Nanobody edits against a Carnobacteriaceae transcriptional regulator

A phenylalanine on a loop of the target, a transcriptional regulator from Carnobacteriaceae, sits ringed by framework and CDR2 side chains of the starting nanobody. Beside it, the site extends across strands and helices that mix aromatic and charged residues. All structures and outcomes described here are computed, not measured.

Target sequence: MKDLFEFELAQVKPSVVICPKYEQTFRILGKRWNAMIIEVLRQGECRFSQLSRAIEGLSDRVLTERLREMEQEDLIEKNTECPEHVKFTYRLTQKGLELAQATQSLKEWAQKWITEDCQEEKNSIE

Starting binder: QVQLQESGGGLVQAGGSLRLSCAASGNISTDGDNGWYRQAPGKEREFVAAILYDDDTNYADSVKGRFTISRDNAKNTVYLQMNSLKPEDTAVYYCASNGGDYWGQGTQVTVSS

Modelled complex:
């Protein structure tokens, strides 16, 4: 009875409950720091050290690995157009910008439901 | 305390070679983007070479094919191998972290003709 019941439920479930494309998306967004790196870059291109300083607790070693993964996914790119200015920066690709835009609903959700202090609450207190 | 320390400069005849080293202190990591820059007397500081977080390298046209940037992150050290040196390469060479957030004091390289 129980084995037959569980078999019938498994056969009734949708054949595609979690699309592999959506699963891969959350492997990117689900890693600690990745959504924050994307949000910092959404606000403007950054040098490596600016990214490292913008996100407390993010080590250079972890940042290096996350940038490598994001570049392999075509989410970020290097900006090397001005080598005489001696600064190499990172920016979101078009694919990365669209992902960052897709996550704006999560920020709106957090503003409504998360009660901890955040940058916007600190700014309004001042 | 936090600094980058260059070494390996000196006087060399044209056609010779030098290897510069840049040792980072414990607060500065060589895991990210690192570079070498130089300044000749009366000139502005110019880019020489960079090694990025993924080991991708970039060179100024004037040194391409003659200079090689590398690093050893376990030693927290960046290197510049300079071959086929020319009198025009005479300058103070500076290492920099992240394109100029941190700079060393510089090491003199003099190439005699």

Residues are numbered sequentially along each chain, not by an antibody scheme. Each variant is made from the incumbent, the best design so far, and compared with it. Its edits carry forward only if it becomes the new incumbent.

What does L52F+G100Y do to the starting design? Binder Leu52, in CDR2, rests against target Lys78 and the loop phenylalanine, Phe88, while binder Gly100, in CDR3, grazes target Lys87.

Result: The variant comes out behind in the prediction. It has no reliable pose, so its contacts are unknown. Either new ring may be too bulky for its place.

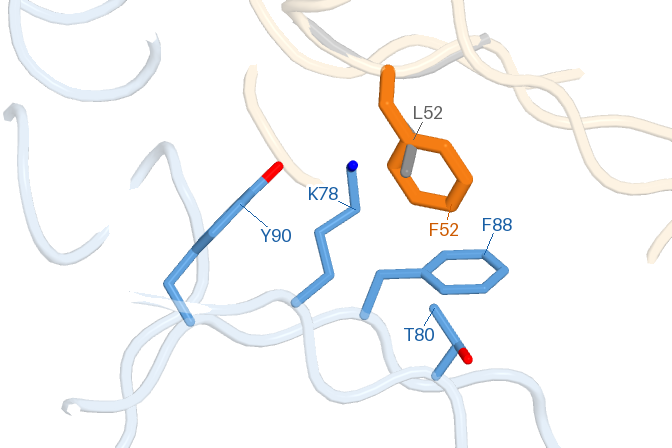
L52F beside target Lys78, Phe88 and Tyr90, with the old side chain gray, the new one orange and the target's residues blue. Throughout, dashed lines are the polar contacts of just the one model drawn; the text counts only contacts that most of the models share.

How does the charge reversal D33R fare? Binder Asp33, in CDR1, lies against target Tyr90 and hydrogen-bonds to it.

Result: Computed binding goes down sharply, and the binder cannot be placed with confidence. A short carboxylate readily accepts a hydrogen bond from tyrosine, a role that the long, positive arginine probably cannot fill.

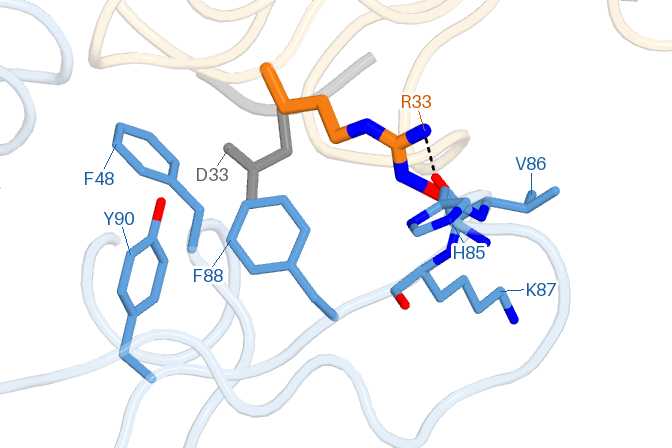
D33R with target Phe48, Phe88 and Tyr90.

What follows from D54W? Binder Asp54, in CDR2, forms a salt bridge with target Lys78 but also sits near the like charge of target Glu71.

Result: This variant is far inferior by the score and yields no dependable pose. Losing the salt bridge, or making room for an indole, probably costs more than relieving the repulsion gains.

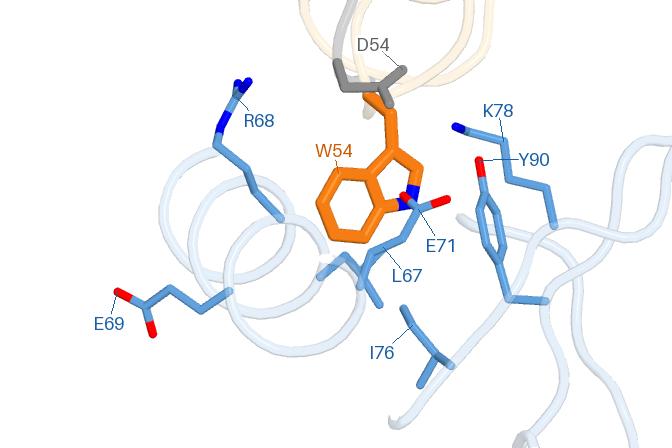
D54W laid onto the incumbent's pose, near target Arg68, Glu71 and Lys78.

How does D31F+N98I compare? Binder Asp31, in CDR1, touches target Asp60 and hydrogen-bonds through its backbone to target Thr64. Binder Asn98, in CDR3, touches target Ser49.

Result: The variant comes out far ahead in the prediction and becomes the incumbent. Binder Phe31 keeps the backbone bond and lies across target Asp60 and Arg61, while binder Ile98 meets target Phe88. Binder Asp33 gains contact with target Phe48, though binder Tyr37 loses its hydrogen bond to the backbone of target Val86. Removing an acid from beside another acid and adding nonpolar contact may both help, but neither edit is tested alone.

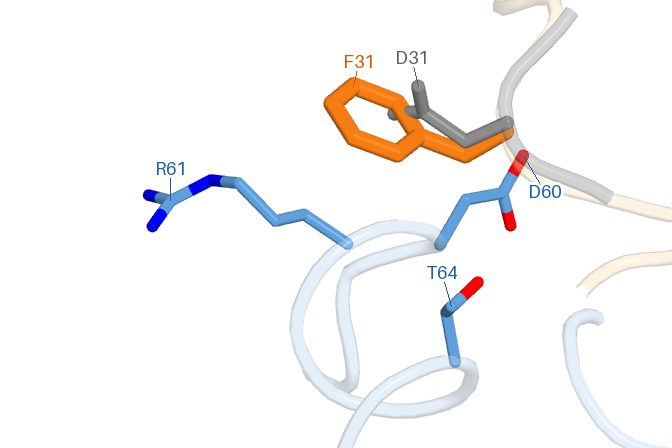
D31F with target Asp60, Arg61 and Thr64.

What happens with D33N+I98L? Binder Asp33 now touches target Phe48 as well as bonding to target Tyr90, and binder Ile98 leans on target Phe88.

Result: Computed binding drops steeply, and no trustworthy pose emerges. Both edits roughly preserve size, so the charge at position 33 or the branching at position 98 may matter.

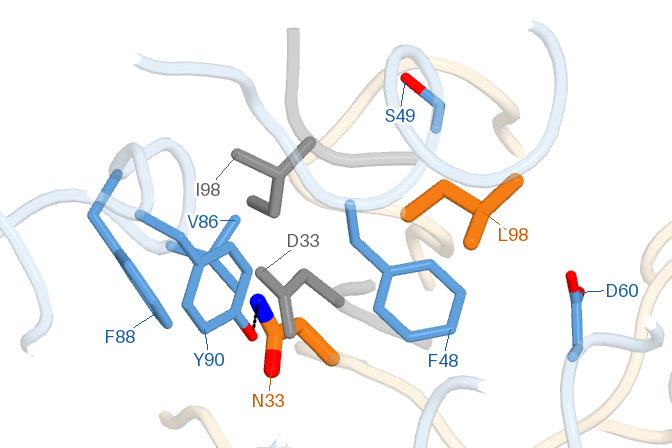
D33N+I98L with target Phe48, Phe88 and Tyr90.

Where does F31D+D56W land? Binder Phe31 covers target Asp60 and Arg61, and binder Asp56, in CDR2, makes a salt bridge with target Lys78.

Result: It lands far behind in the prediction. Binder Asp31 keeps target Arg61 and Thr64 as partners but leaves target Asp60. Binder Trp56 trades the salt bridge for contact with target Phe88, which binder Asn58 no longer touches. Restoring an acid near target Asp60 and removing one from beside target Lys78 could each hurt.

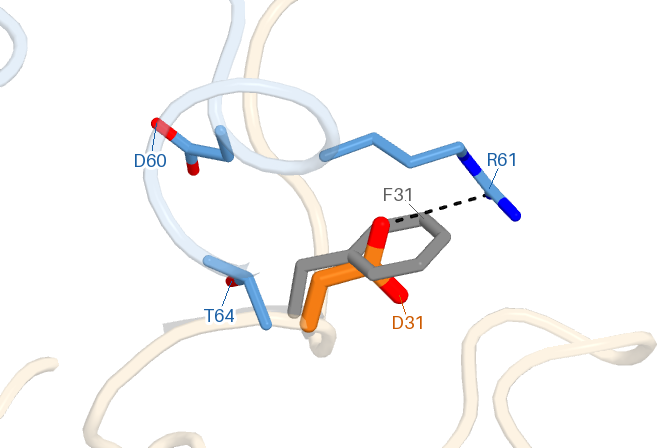
F31D with target Asp60, Arg61 and Thr64.

What is the effect of L52D+Y53F, both in CDR2? Binder Leu52 touches target Lys78 and Phe88. Binder Tyr53 nestles among target Phe48, Thr64, Leu67, Arg68 and Tyr90, hydrogen-bonding to the target's Glu71 and Leu67 backbone.

Result: By the score, the variant is far inferior. Binder Asp52 gains a salt bridge with target Lys78 and still touches target Phe88. Binder Phe53 stays in the pocket without the hydroxyl's bonds. The new salt bridge may not repay the cost of stripping water from a carboxylate beside an aromatic ring.

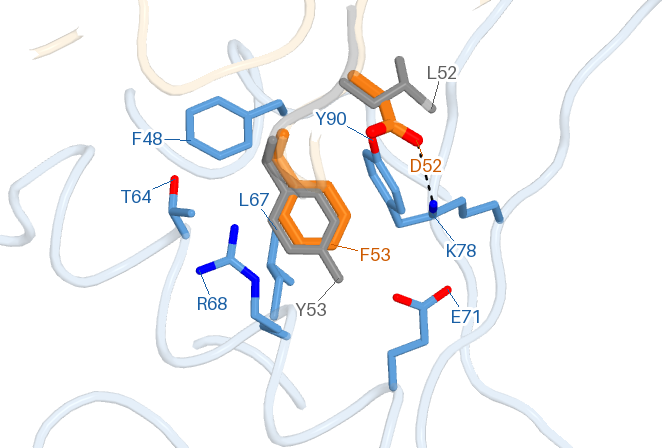
L52D+Y53F with target Leu67, Glu71, Lys78 and Tyr90.

What about Y53F alone? It removes the hydroxyl through which binder Tyr53 reaches the target's Glu71 and Leu67 backbone.

Result: Computed binding is about level, and the incumbent stays. Binder Phe53 retains the ring's contacts, and its backbone hydrogen-bonds to target Arg68. The hydroxyl thus seems dispensable, which points to L52D as the main liability in the previous variant.

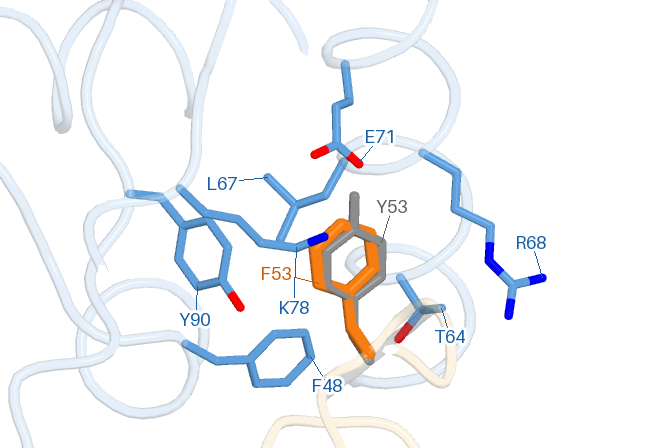
Y53F with target Phe48, Leu67, Arg68 and Glu71.

How does L52Q+G99N turn out? Binder Leu52 sits against target Lys78 and Phe88, while binder Gly99, in CDR3, only brushes target Arg47.

Result: Computed binding goes down. Binder Gln52 keeps the same neighbors, and binder Asn99 adds hydrogen bonds with the target's Arg47 and Phe88 backbone. However, binder Asp101 loses its salt bridge to target Arg47, and binder Asp33 parts from target Phe48. Those losses, or the greater polarity at position 52, may outweigh the new bonds.

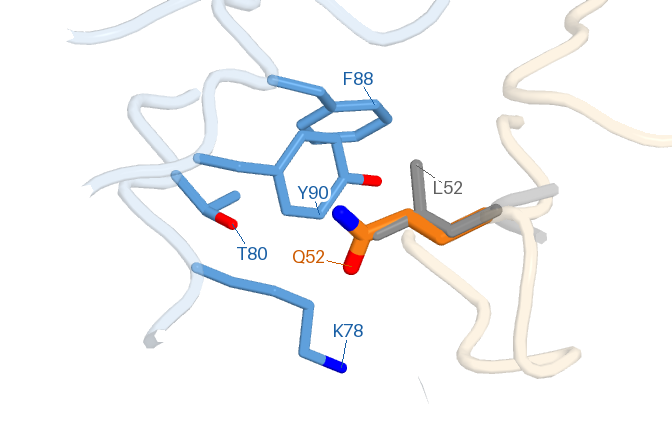
L52Q with target Lys78, Thr80 and Phe88.

What comes of F31M+L52N? The ring of binder Phe31 lies on target Asp60 and Arg61, and binder Leu52 offers a nonpolar surface to target Lys78 and Phe88.

Result: The variant falls far behind in the prediction, with a pose too uncertain to read. Asparagine may be too polar to stand in for leucine, and flexible methionine may replace a flat ring poorly.

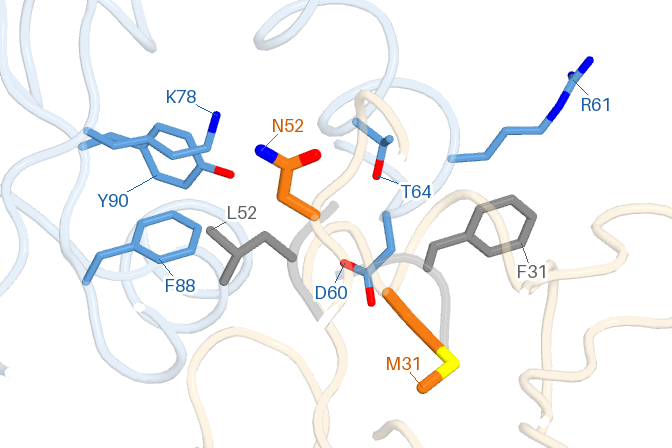
F31M+L52N with target Asp60, Arg61, Lys78 and Phe88.

How does A50N+L52N do? Binder Ala50 and Leu52, both in CDR2, each touch target Phe88, and the leucine also meets target Lys78.

Result: It is far inferior by the score, and no settled pose is found. Polar amides probably suit the surroundings of target Phe88 poorly, and the larger residue at position 50 may also crowd it.

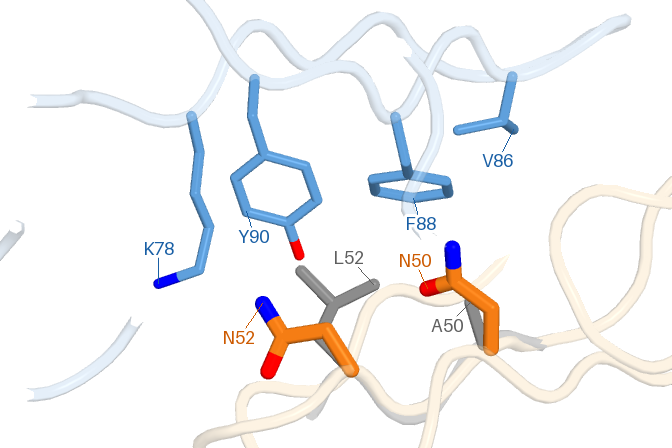
A50N+L52N laid onto the incumbent's pose, near target Lys78, Val86 and Phe88.

What does I98T+G99Y change in CDR3? Binder Ile98 contacts target Phe88, and binder Gly99 skims target Arg47.

Result: The variant comes out behind in the prediction. Binder Thr98 touches target Phe48 and Ser49 instead, binder Tyr99 hardly reaches target Arg47 and Val86, and binder Asp33 loses target Phe48. The tyrosine may sacrifice glycine's flexibility for little contact in return.

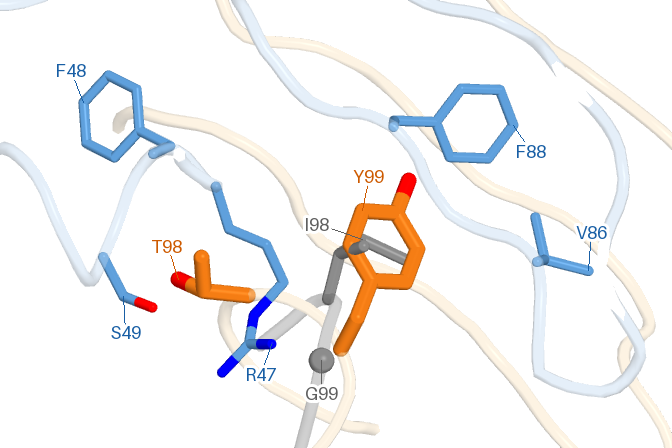
I98T+G99Y with target Arg47, Phe48, Ser49 and Phe88.

Where does N58Y stand? Binder Asn58, in CDR2, is one of the residues around target Phe88.

Result: It is superior by the score, so N58Y joins D31F+N98I in the incumbent. Binder Tyr58 keeps the contact with target Phe88 and extends to target Thr80. The gain belongs to this single edit, probably because the ring covers more of the target's loop.

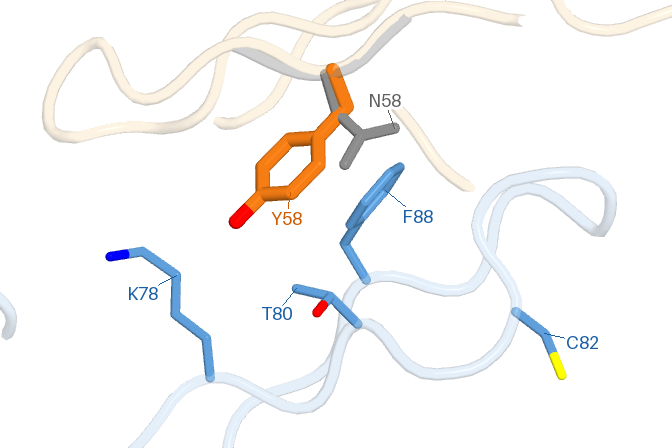
N58Y with target Thr80, Cys82 and Phe88.

What happens with I98G+G100P? Binder Ile98 rests on target Phe88, while binder Gly100 has no consistent partner.

Result: Computed binding goes up, and this variant becomes the incumbent. Binder Gly98 makes backbone-to-backbone hydrogen bonds with target Phe48 and Ser49, as binder Gly99 does with target Phe88. Binder Pro100 touches target Lys87 and bonds through its backbone to target Arg47. Binder Tyr37 regains its bond to target Val86 and binder Tyr102 bonds to target Arg53, although binder Phe31 loses its bond to target Thr64. Glycine may let CDR3 approach more closely while proline steadies it, but their contributions cannot be separated.

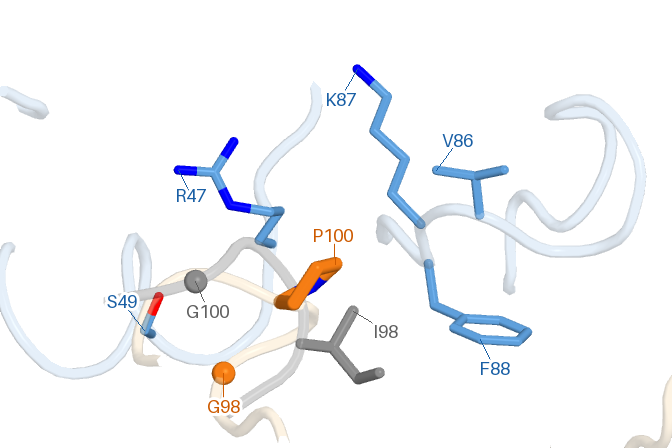
I98G+G100P with target Arg47, Ser49, Lys87 and Phe88.

How does F31D+Y53N fare? Binder Phe31 still lies on target Asp60 and Arg61, and binder Tyr53 fills the pocket lined by target Phe48, Thr64, Leu67, Arg68 and Tyr90.

Result: Computed binding falls a long way. Binder Asp31 touches only target Thr64. Binder Asn53 hydrogen-bonds with target Arg68 and Tyr90 but gives up most of the pocket. Since phenylalanine is tolerated at position 53, the missing ring probably matters, though the acid at position 31 may share the blame.

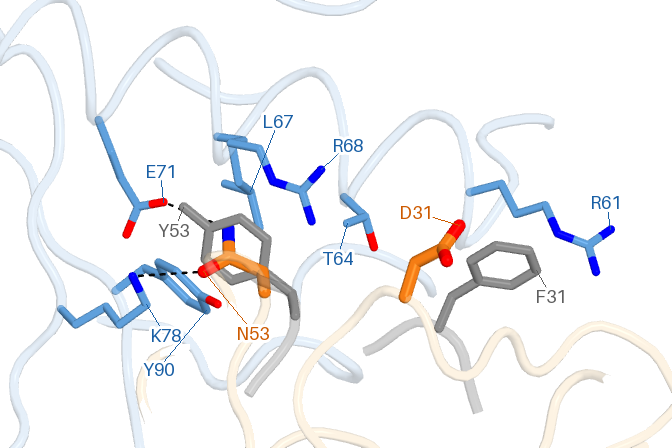
F31D+Y53N with target Arg61, Thr64, Arg68 and Tyr90.

What is the effect of P100S+D101E in CDR3? Binder Pro100 engages target Arg47 and Lys87. Binder Asp101 forms salt bridges with target Arg47 and Arg53, and both touches and hydrogen-bonds to target Ser49.

Result: The variant is inferior by the score. Binder Glu101 preserves the salt bridges and the hydrogen bond, but binder Ser100 merely grazes target Val86. Binder Gly99 loses its backbone bond with target Phe88, and binder Asp33 leaves target Phe48. A looser loop or a longer acid may disturb the close fit of CDR3.

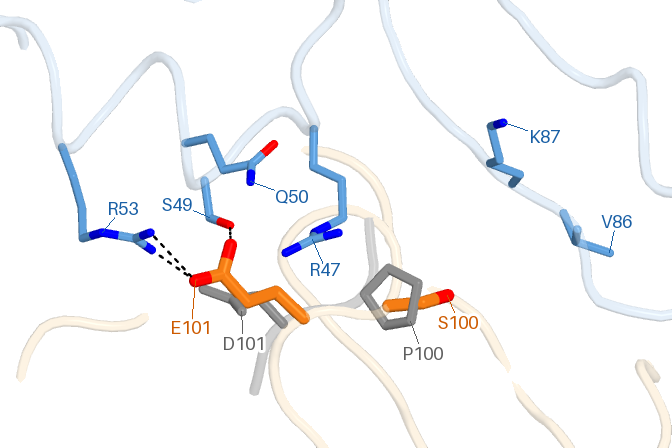
P100S+D101E with target Arg47, Ser49, Arg53 and Lys87.

The best design overall is the incumbent established by I98G+G100P. Relative to the start it carries D31F+N58Y+N98G+G100P, and it comes out far ahead in the prediction, with a confidently modelled interface.

Final binder: QVQLQESGGGLVQAGGSLRLSCAASGNISTFGDNGWYRQAPGKEREFVAAILYDDDTYYADSVKGRFTISRDNAKNTVYLQMNSLKPEDTAVYYCASGGPDYWGQGTQVTVSS

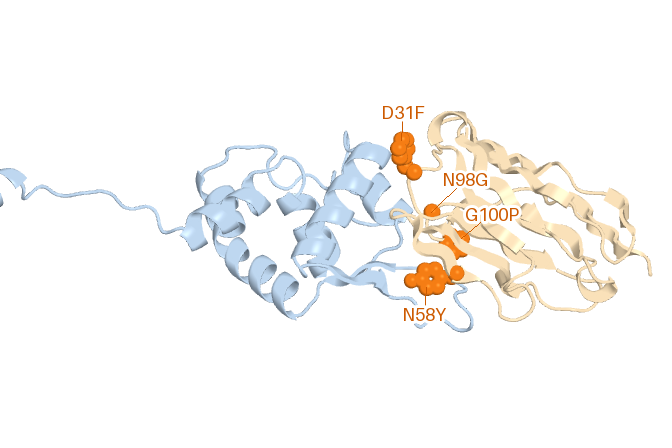
The whole final complex, with the target pale blue, the binder pale orange and the side chains that differ from the start as orange spheres.

The predictions favor a binder that surrounds target Phe88 with nonpolar and aromatic side chains, here binder Phe47, Ala50, Leu52 and Tyr58. They favor a ring at binder position 53, either tyrosine or phenylalanine, and apparently phenylalanine at position 31, over target Asp60 and Arg61. Aspartates suit the polar contacts: binder Asp33 with target Tyr90, binder Asp54 and Asp56 with target Lys78, and binder Asp101 with target Arg47 and Arg53. In CDR3, binder Gly98, Gly99 and Pro100 let the backbone itself bond to the target.

The predictions disfavor arginine at binder position 33 and tryptophan at 54. On the less certain evidence of paired edits, they also argue against polar or bulkier replacements for binder Leu52, an acid at 31, a small polar residue at 53, loss of the acid at 56, and side chains at 99.